# Editing a minibinder against a bacterial HPr domain-containing protein

Target, a bacterial HPr domain-containing protein (possibly one domain of it): MIQEHITIQNKLGLHTRAAAKLVDTAKKFSSRIELTYRNRTVDCKSIMGLITLGAQKNHVLDVTISGEDEKEALNAIKKIVDEKFGED

Starting minibinder, 76 residues: GIPLSEIKRGIYQFMKGIASKFKAGEIDKFEKVFKAIAKIIEKKLKKILSKEDMDDLKDFLKLLKKELVKEIKANQ

Backbone model:
């Protein structure tokens, strides 16, 4: 099990298009991936969960990942977040 | 003002409530109802939202319909 922090860096935050890209990335892995923000925990493979989380630029999210490919999943999630979902 | 994420959450809860009244054999009816409501939402918010937020809302409404159709099918 991995527990880490990620910081949203793109201008528009976790809006619909960014959330869709994050879900597509998360779905490549068999691990369970959860994001927590302001006491709300959502499945990172749930598009409606991510969109309604309300995460904006500079917000810090907790990431919990558990499974056989948890390290690869973390690396992929950090990469797409650090690349600002290909925005900006 | 109210953040767009809160508006999306409100729309999601409202439309999820409507979708719960439909069965898998009624998808065409649901989609017509969704389209009518979505038009009203877009028209009212166009006067308030920026171009960027309006584009995001349109993307959200498209995905929301798709997800709610999945939910209607899954409950049958």
């Amino acid at each position: 099990m991995i527990q880490e922090h990620i910081t949203i860096q793109n201008k528009l935050g976790l809006h619909t298009r960014a959330a869709a890209k994050l879900v597509d990335t998360a779905k490549k892995f068999s691990s369970r991936i959860e994001l927590t923000y302001r006491n709300r925990t959502v499945d990172c493979k749930s598009i409606m969960g991510l969109i309604t989380l309300g995460a904006q630029k500079n917000h810090v999210l907790d990431v919990t990942i558990s499974g056989e490919d948890e390290k690869e999943a973390l690396n992929a999630i950090k990469k797409i977040v650090d690349e600002k979902f290909g925005e900006d | 003002g109210i953040p767009l994420s809160e508006i999306k959450r409100g729309i999601y809860q409202f439309m999820k409530g409507i979708a719960s009244k439909f069965k898998a054999g009624e998808i065409d009816k649901f989609e017509k109802v969704f389209k009518a409501i979505a038009k009203i939402i877009e028209k009212k918010l166009k006067k308030i939202l920026s171009k960027e937020d309006m584009d995001d809302l349109k993307d959200f409404l498209k995905l929301l319909k798709k997800e709610l159709v999945k939910e209607i099918k899954a409950n049958q």

The site on the target comprised a hydrophobic helical patch (Ile47, Met48, Ile51) and more polar residues: His15, Thr16, Arg17, Arg40 and Thr52. The binder met it with helices 1 and 3. All structures and binding changes here were computed, and none was measured. Each variant was built on and compared with the reference, meaning the best design up to that point.

## Asp56His

The Asp56His variant was predicted to bind far less tightly than the reference. In helix 3, Asp56 had rested against target His15 and hydrogen-bonded to the backbone and side chain of target Thr16. The variant could not be placed reliably on the target. A bulky imidazole probably could not stand in for the compact carboxylate as a hydrogen-bond acceptor.

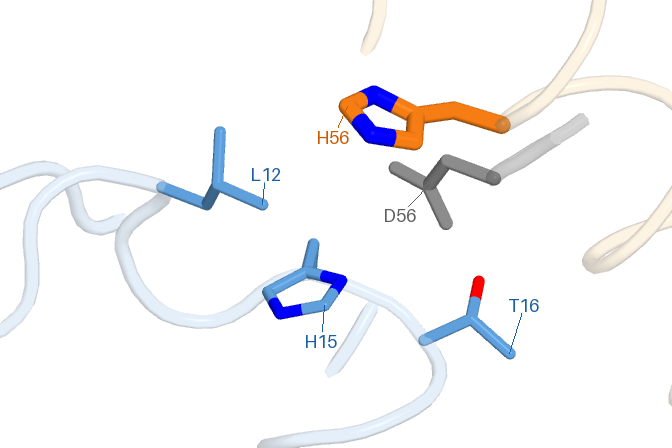
Asp56His, with the old side chain in gray, the new one in orange and target Leu12, His15 and Thr16 in blue. The close-ups each come from a single predicted structure, whose polar contacts are dashed; a bond that most other predictions lack is treated as absent in the text.

## Lys8Gln

With Lys8Gln in place, the binder was expected to bind worse. Lys8, in helix 1, had hydrogen-bonded to target Thr16 and lain against target Ile51. Gln8 bonded to Thr16, backbone included, and reached target His15, but left Ile51. The binder shifted: its Pro3 and Leu4 came onto the target, while its Tyr12 lost target Met48. The new contacts apparently did not repay the lost hydrophobic packing.

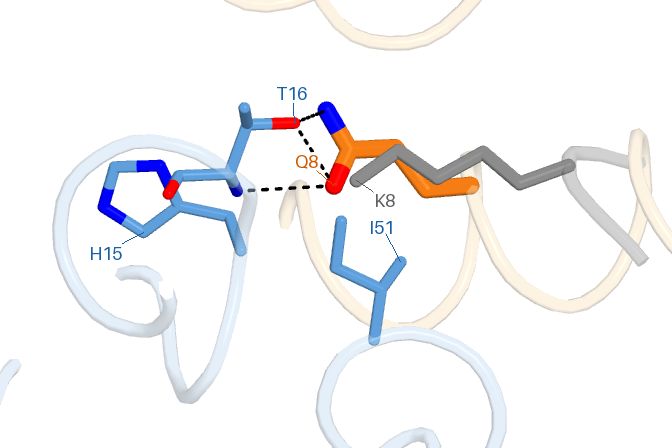
Lys8Gln with target His15, Thr16 and Ile51.

## Lys8Leu and Phe34His

Predicted engagement of the target waned sharply with Lys8Leu and Phe34His, and no dependable complex emerged. Leucine could not supply the hydrogen bond from Lys8 to target Thr16. Phe34, in helix 2, had made no lasting target contact, so a polar replacement may have disturbed the binder's own fold. The two effects could not be separated.

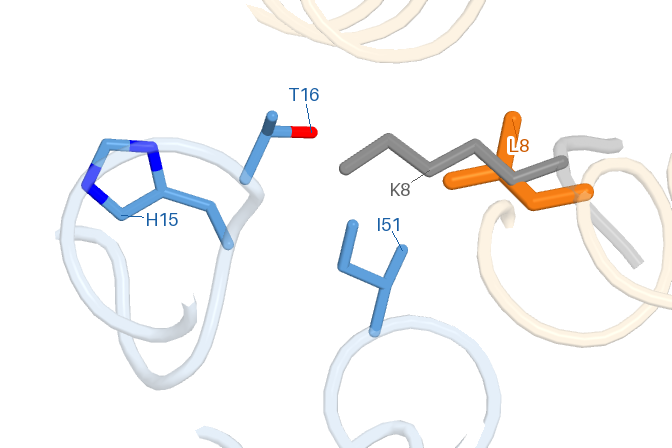
Lys8Leu with target His15, Thr16 and Ile51.

## Arg9Glu

The Arg9Glu variant was predicted to bind about as tightly as the reference. Arg9, in helix 1, had held its positive charge close to target Arg40. Glu9 formed a salt bridge there instead and kept the contact with target Thr52. The better charge match brought no clear gain, perhaps because water screened the pair, and the reference stayed unchanged.

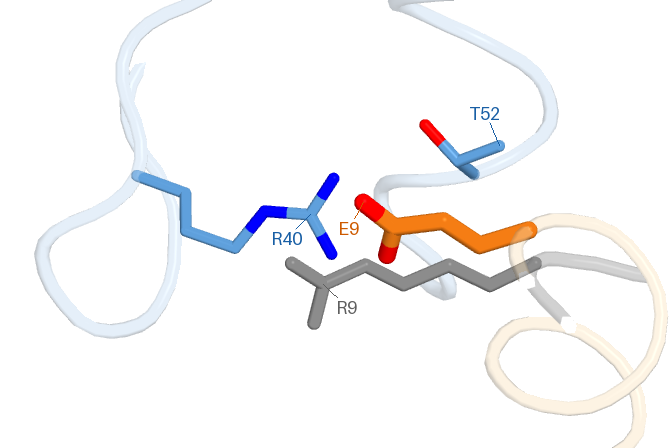
Arg9Glu with target Arg40 and Thr52.

## Leu64Lys

With Leu64Lys in place, modelled binding was much worse. Leu64, in helix 3, had sat against target Met48, and the variant found no convincing position on the target. A charge beside that hydrophobic side chain was probably costly, and it may also have unsettled the binder's helix packing.

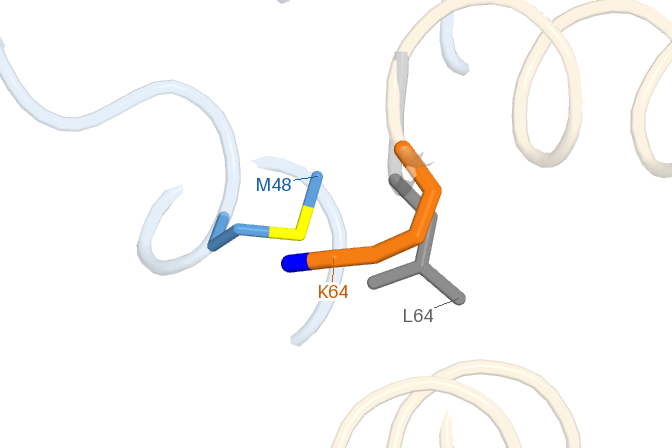
Leu64Lys with target Met48.

## Ile18Met

Computed engagement persisted essentially unchanged with Ile18Met. Neither side chain at this helix 1 position kept contact with the target, and exchanging one hydrophobic residue for another presumably preserved the fold. The edit was not kept.

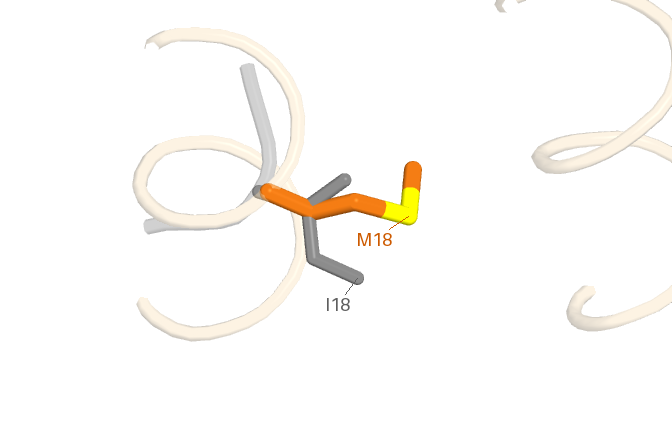
Ile18Met, with no target residue near enough to be drawn.

## Glu67Leu

The Glu67Leu variant was predicted to bind more tightly than the reference. Glu67, in helix 3, had laid a charged side chain against target Ile47 and Met48. Leu67 touched only Met48, so the gain probably came from a better chemical match: leucine can cover a nonpolar surface without the cost of stripping water from a carboxylate. This variant became the reference.

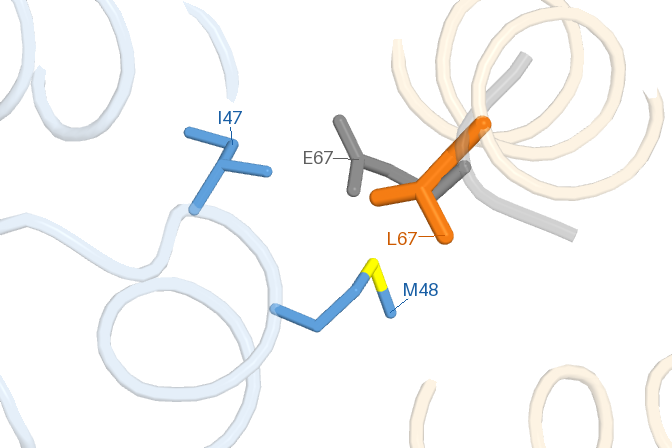
Glu67Leu with target Ile47 and Met48.

## Lys8Met

With Lys8Met in place, the binder was expected to bind worse. Met8 preserved the packing against target Ile51 but lost the hydrogen bond to target Thr16, and binder Glu52 came away from target Leu12. Read alongside Lys8Gln, this suggested that lysine served both through its long nonpolar stem and through its polar tip.

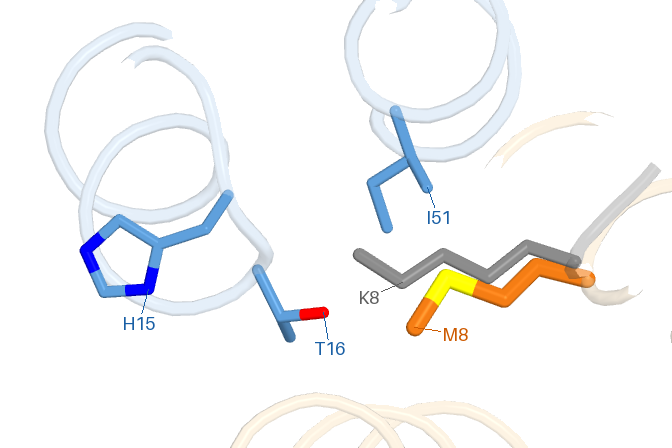
Lys8Met with target His15, Thr16 and Ile51.

## Glu52Asp and Asp56Asn

Predicted engagement fell steeply with Glu52Asp and Asp56Asn, both in helix 3, and the binder's placement became uncertain. Glu52 had leaned on target Leu12, which a shorter side chain might miss. Asn56 kept aspartate's size but removed the charge and exchanged an acceptor oxygen for a donor group, possibly weakening the hold on target Thr16. Neither edit was tested alone.

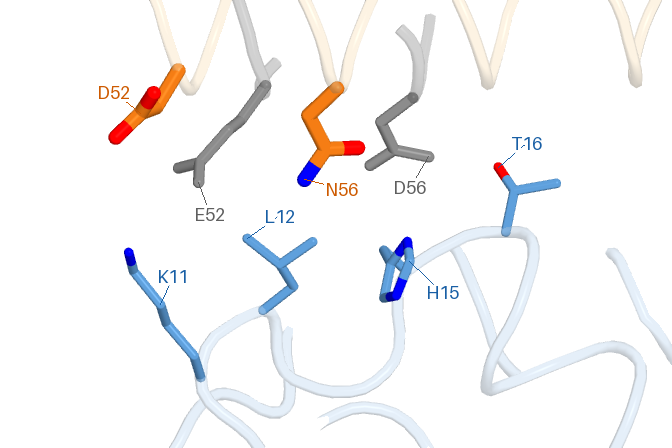
Asp56Asn and Glu52Asp with target Lys11, Leu12, His15 and Thr16.

## Arg9Glu and Glu52Ser

The variant carrying Arg9Glu and Glu52Ser was predicted to bind more tightly than the reference. Glu9 replaced the like-charge pairing at target Arg40 with a salt bridge. It still lay against target Thr52, though without arginine's hydrogen bond to that residue's backbone. Binder Ser52 only grazed target Leu12, where glutamate had packed.

Arg9Glu alone had made little difference in the starting design, so the gain may have come from removing a charge beside Leu12, or from the combination. Both edits joined Leu67 in the new reference.

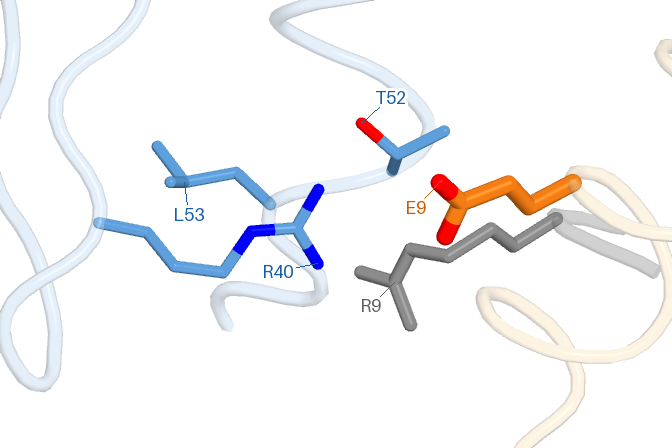
Arg9Glu with target Arg40, Thr52 and Leu53.

## Ser52Lys and Phe60Tyr

With Ser52Lys and Phe60Tyr in helix 3, modelled binding was worse. Lys52 restored packing against target Leu12, and Tyr60 met target Thr16, Met48 and Ile51 just as Phe60 had, so the contacts did not explain the loss. A buried hydroxyl or a renewed charge beside Leu12 could have been responsible.

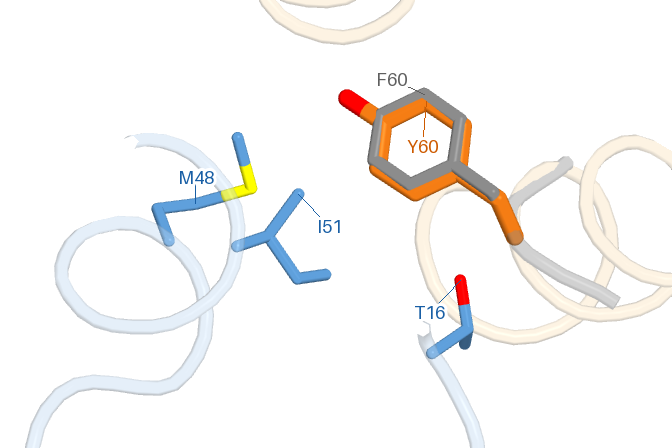
Phe60Tyr with target Thr16, Met48 and Ile51.

## Glu9Phe and Asp56Asn

Computed engagement dropped greatly with Glu9Phe and Asp56Asn, leaving no trustworthy bound structure. Phenylalanine could not form the salt bridge to target Arg40, and asparagine altered the group that had bonded to target Thr16. Earlier results made position 56 the likelier cause, though this pair did not isolate it.

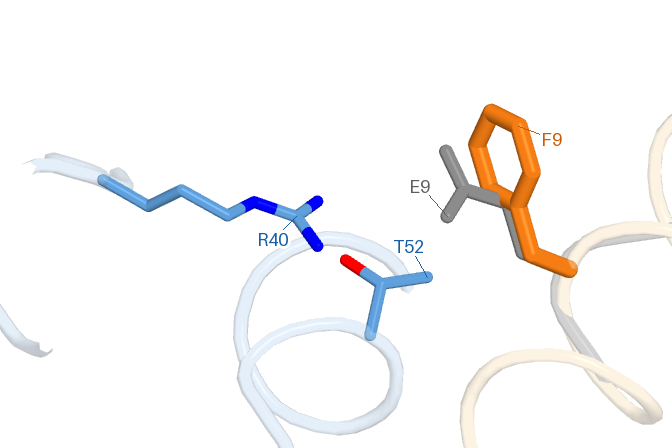
Glu9Phe, laid onto the earlier design's pose, with target Arg40 and Thr52.

## Glu9Thr

The Glu9Thr variant was predicted to bind about as tightly as the reference. Thr9 stayed against target Thr52 and gave up the salt bridge to target Arg40, again suggesting that the bridge contributed little. The reference retained Glu9.

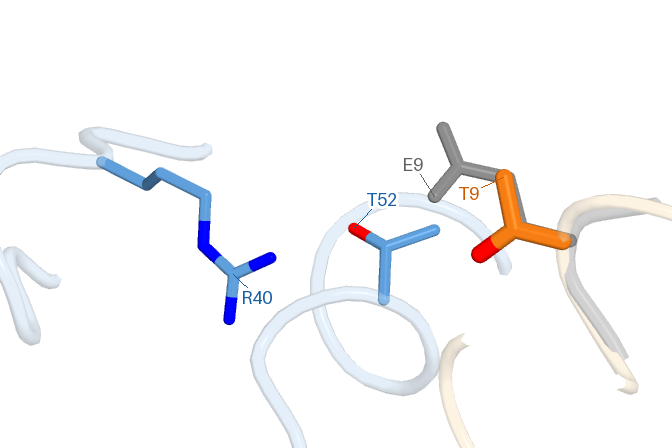
Glu9Thr with target Arg40 and Thr52.

## Ser5Asp and Leu67Glu

With Ser5Asp and Leu67Glu in place, the binder was expected to bind far worse. Ser5, in helix 1, had only brushed target Ile51, Thr52 and Gly54, whereas Asp5 settled against Gly54. Glu67 returned a charge to target Ile47 and Met48. Reversing that earlier gain probably accounted for part of the loss, and the carboxylate at position 5 may have added to it.

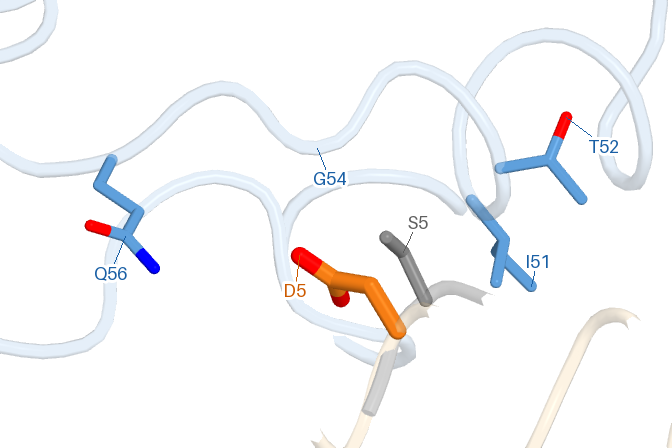
Ser5Asp with target Ile51, Thr52, Gly54 and Gln56.

## Lys8Gln and Phe60Val

Predicted engagement weakened severely with Lys8Gln and Phe60Val, and no reliable binding arrangement was found. Lys8Gln had already been unfavorable alone in the starting design. Valine was probably too small to span target Thr16, Met48 and Ile51 as the Phe60 ring had, which may have deepened the loss.

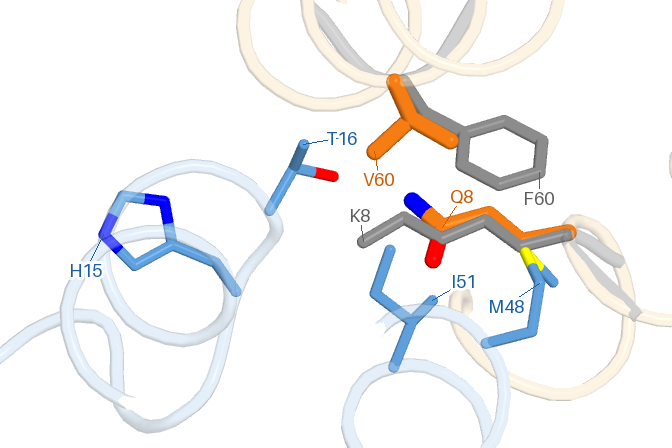
Phe60Val and Lys8Gln, laid onto the earlier design's pose, with target His15, Thr16, Met48 and Ile51.

## Asp56Ile and Phe60Trp

The variant with Asp56Ile and Phe60Trp was predicted to bind far less tightly than the reference, and its position on the target was unresolved. An isoleucine side chain could not hydrogen-bond to target Thr16, and tryptophan may have crowded target Met48 and Ile51. Losing Asp56 could have been enough, so the effect of the larger ring remained unknown.

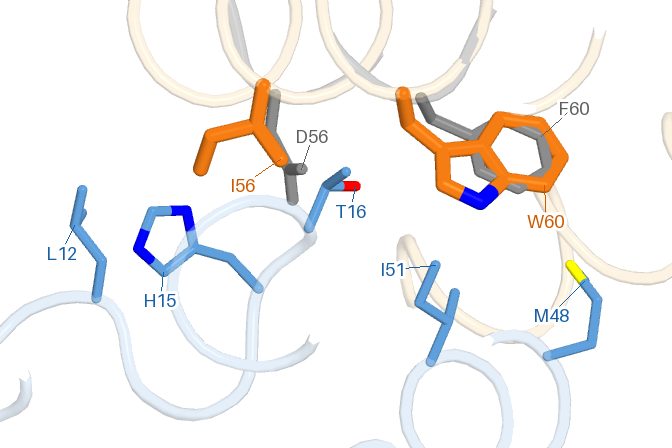
Phe60Trp and Asp56Ile, laid onto the earlier design's pose, with target Leu12, His15, Thr16, Met48 and Ile51.

## The design with Arg9Glu, Glu52Ser and Glu67Leu

Best design overall: GIPLSEIKEGIYQFMKGIASKFKAGEIDKFEKVFKAIAKIIEKKLKKILSKSDMDDLKDFLKLLKKLLVKEIKANQ

This design was predicted to bind better than the starting minibinder, and its interface was modelled with confidence.

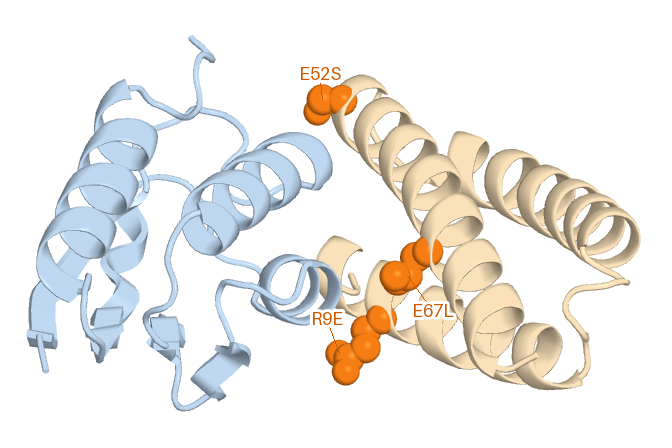
The whole final complex, with the target in pale blue, the binder in pale orange and the side chains that differ from the start as orange spheres.

## What the predictions favored

Around target Thr16, the predictions favored binder Asp56 as a compact, charged hydrogen-bond acceptor and binder Lys8 as a long donor that also reached target Ile51. Every variant that replaced either fared worse, although several carried a second edit. Binder Asp59 formed a salt bridge with target Arg17 but was never varied.

Over target Ile47, Met48 and Ile51, they favored nonpolar binder side chains: Phe60 and Leu67, alongside the untested Tyr12 and Leu63. Leucine at 67 was the only improvement traced to a single edit. Binder position 9 was tolerant, accepting arginine, glutamate or threonine, while a small, neutral serine at binder position 52 was favored in company with Glu9.

The predictions argued against replacing Asp56 or Lys8, and against charges near target Met48, as with lysine at binder position 64 or glutamate at 67. They also counselled keeping Phe60, though it was only ever changed in paired edits. Added contacts alone did not promise better predicted binding; the clearest gain came from giving the hydrophobic patch a hydrophobic partner.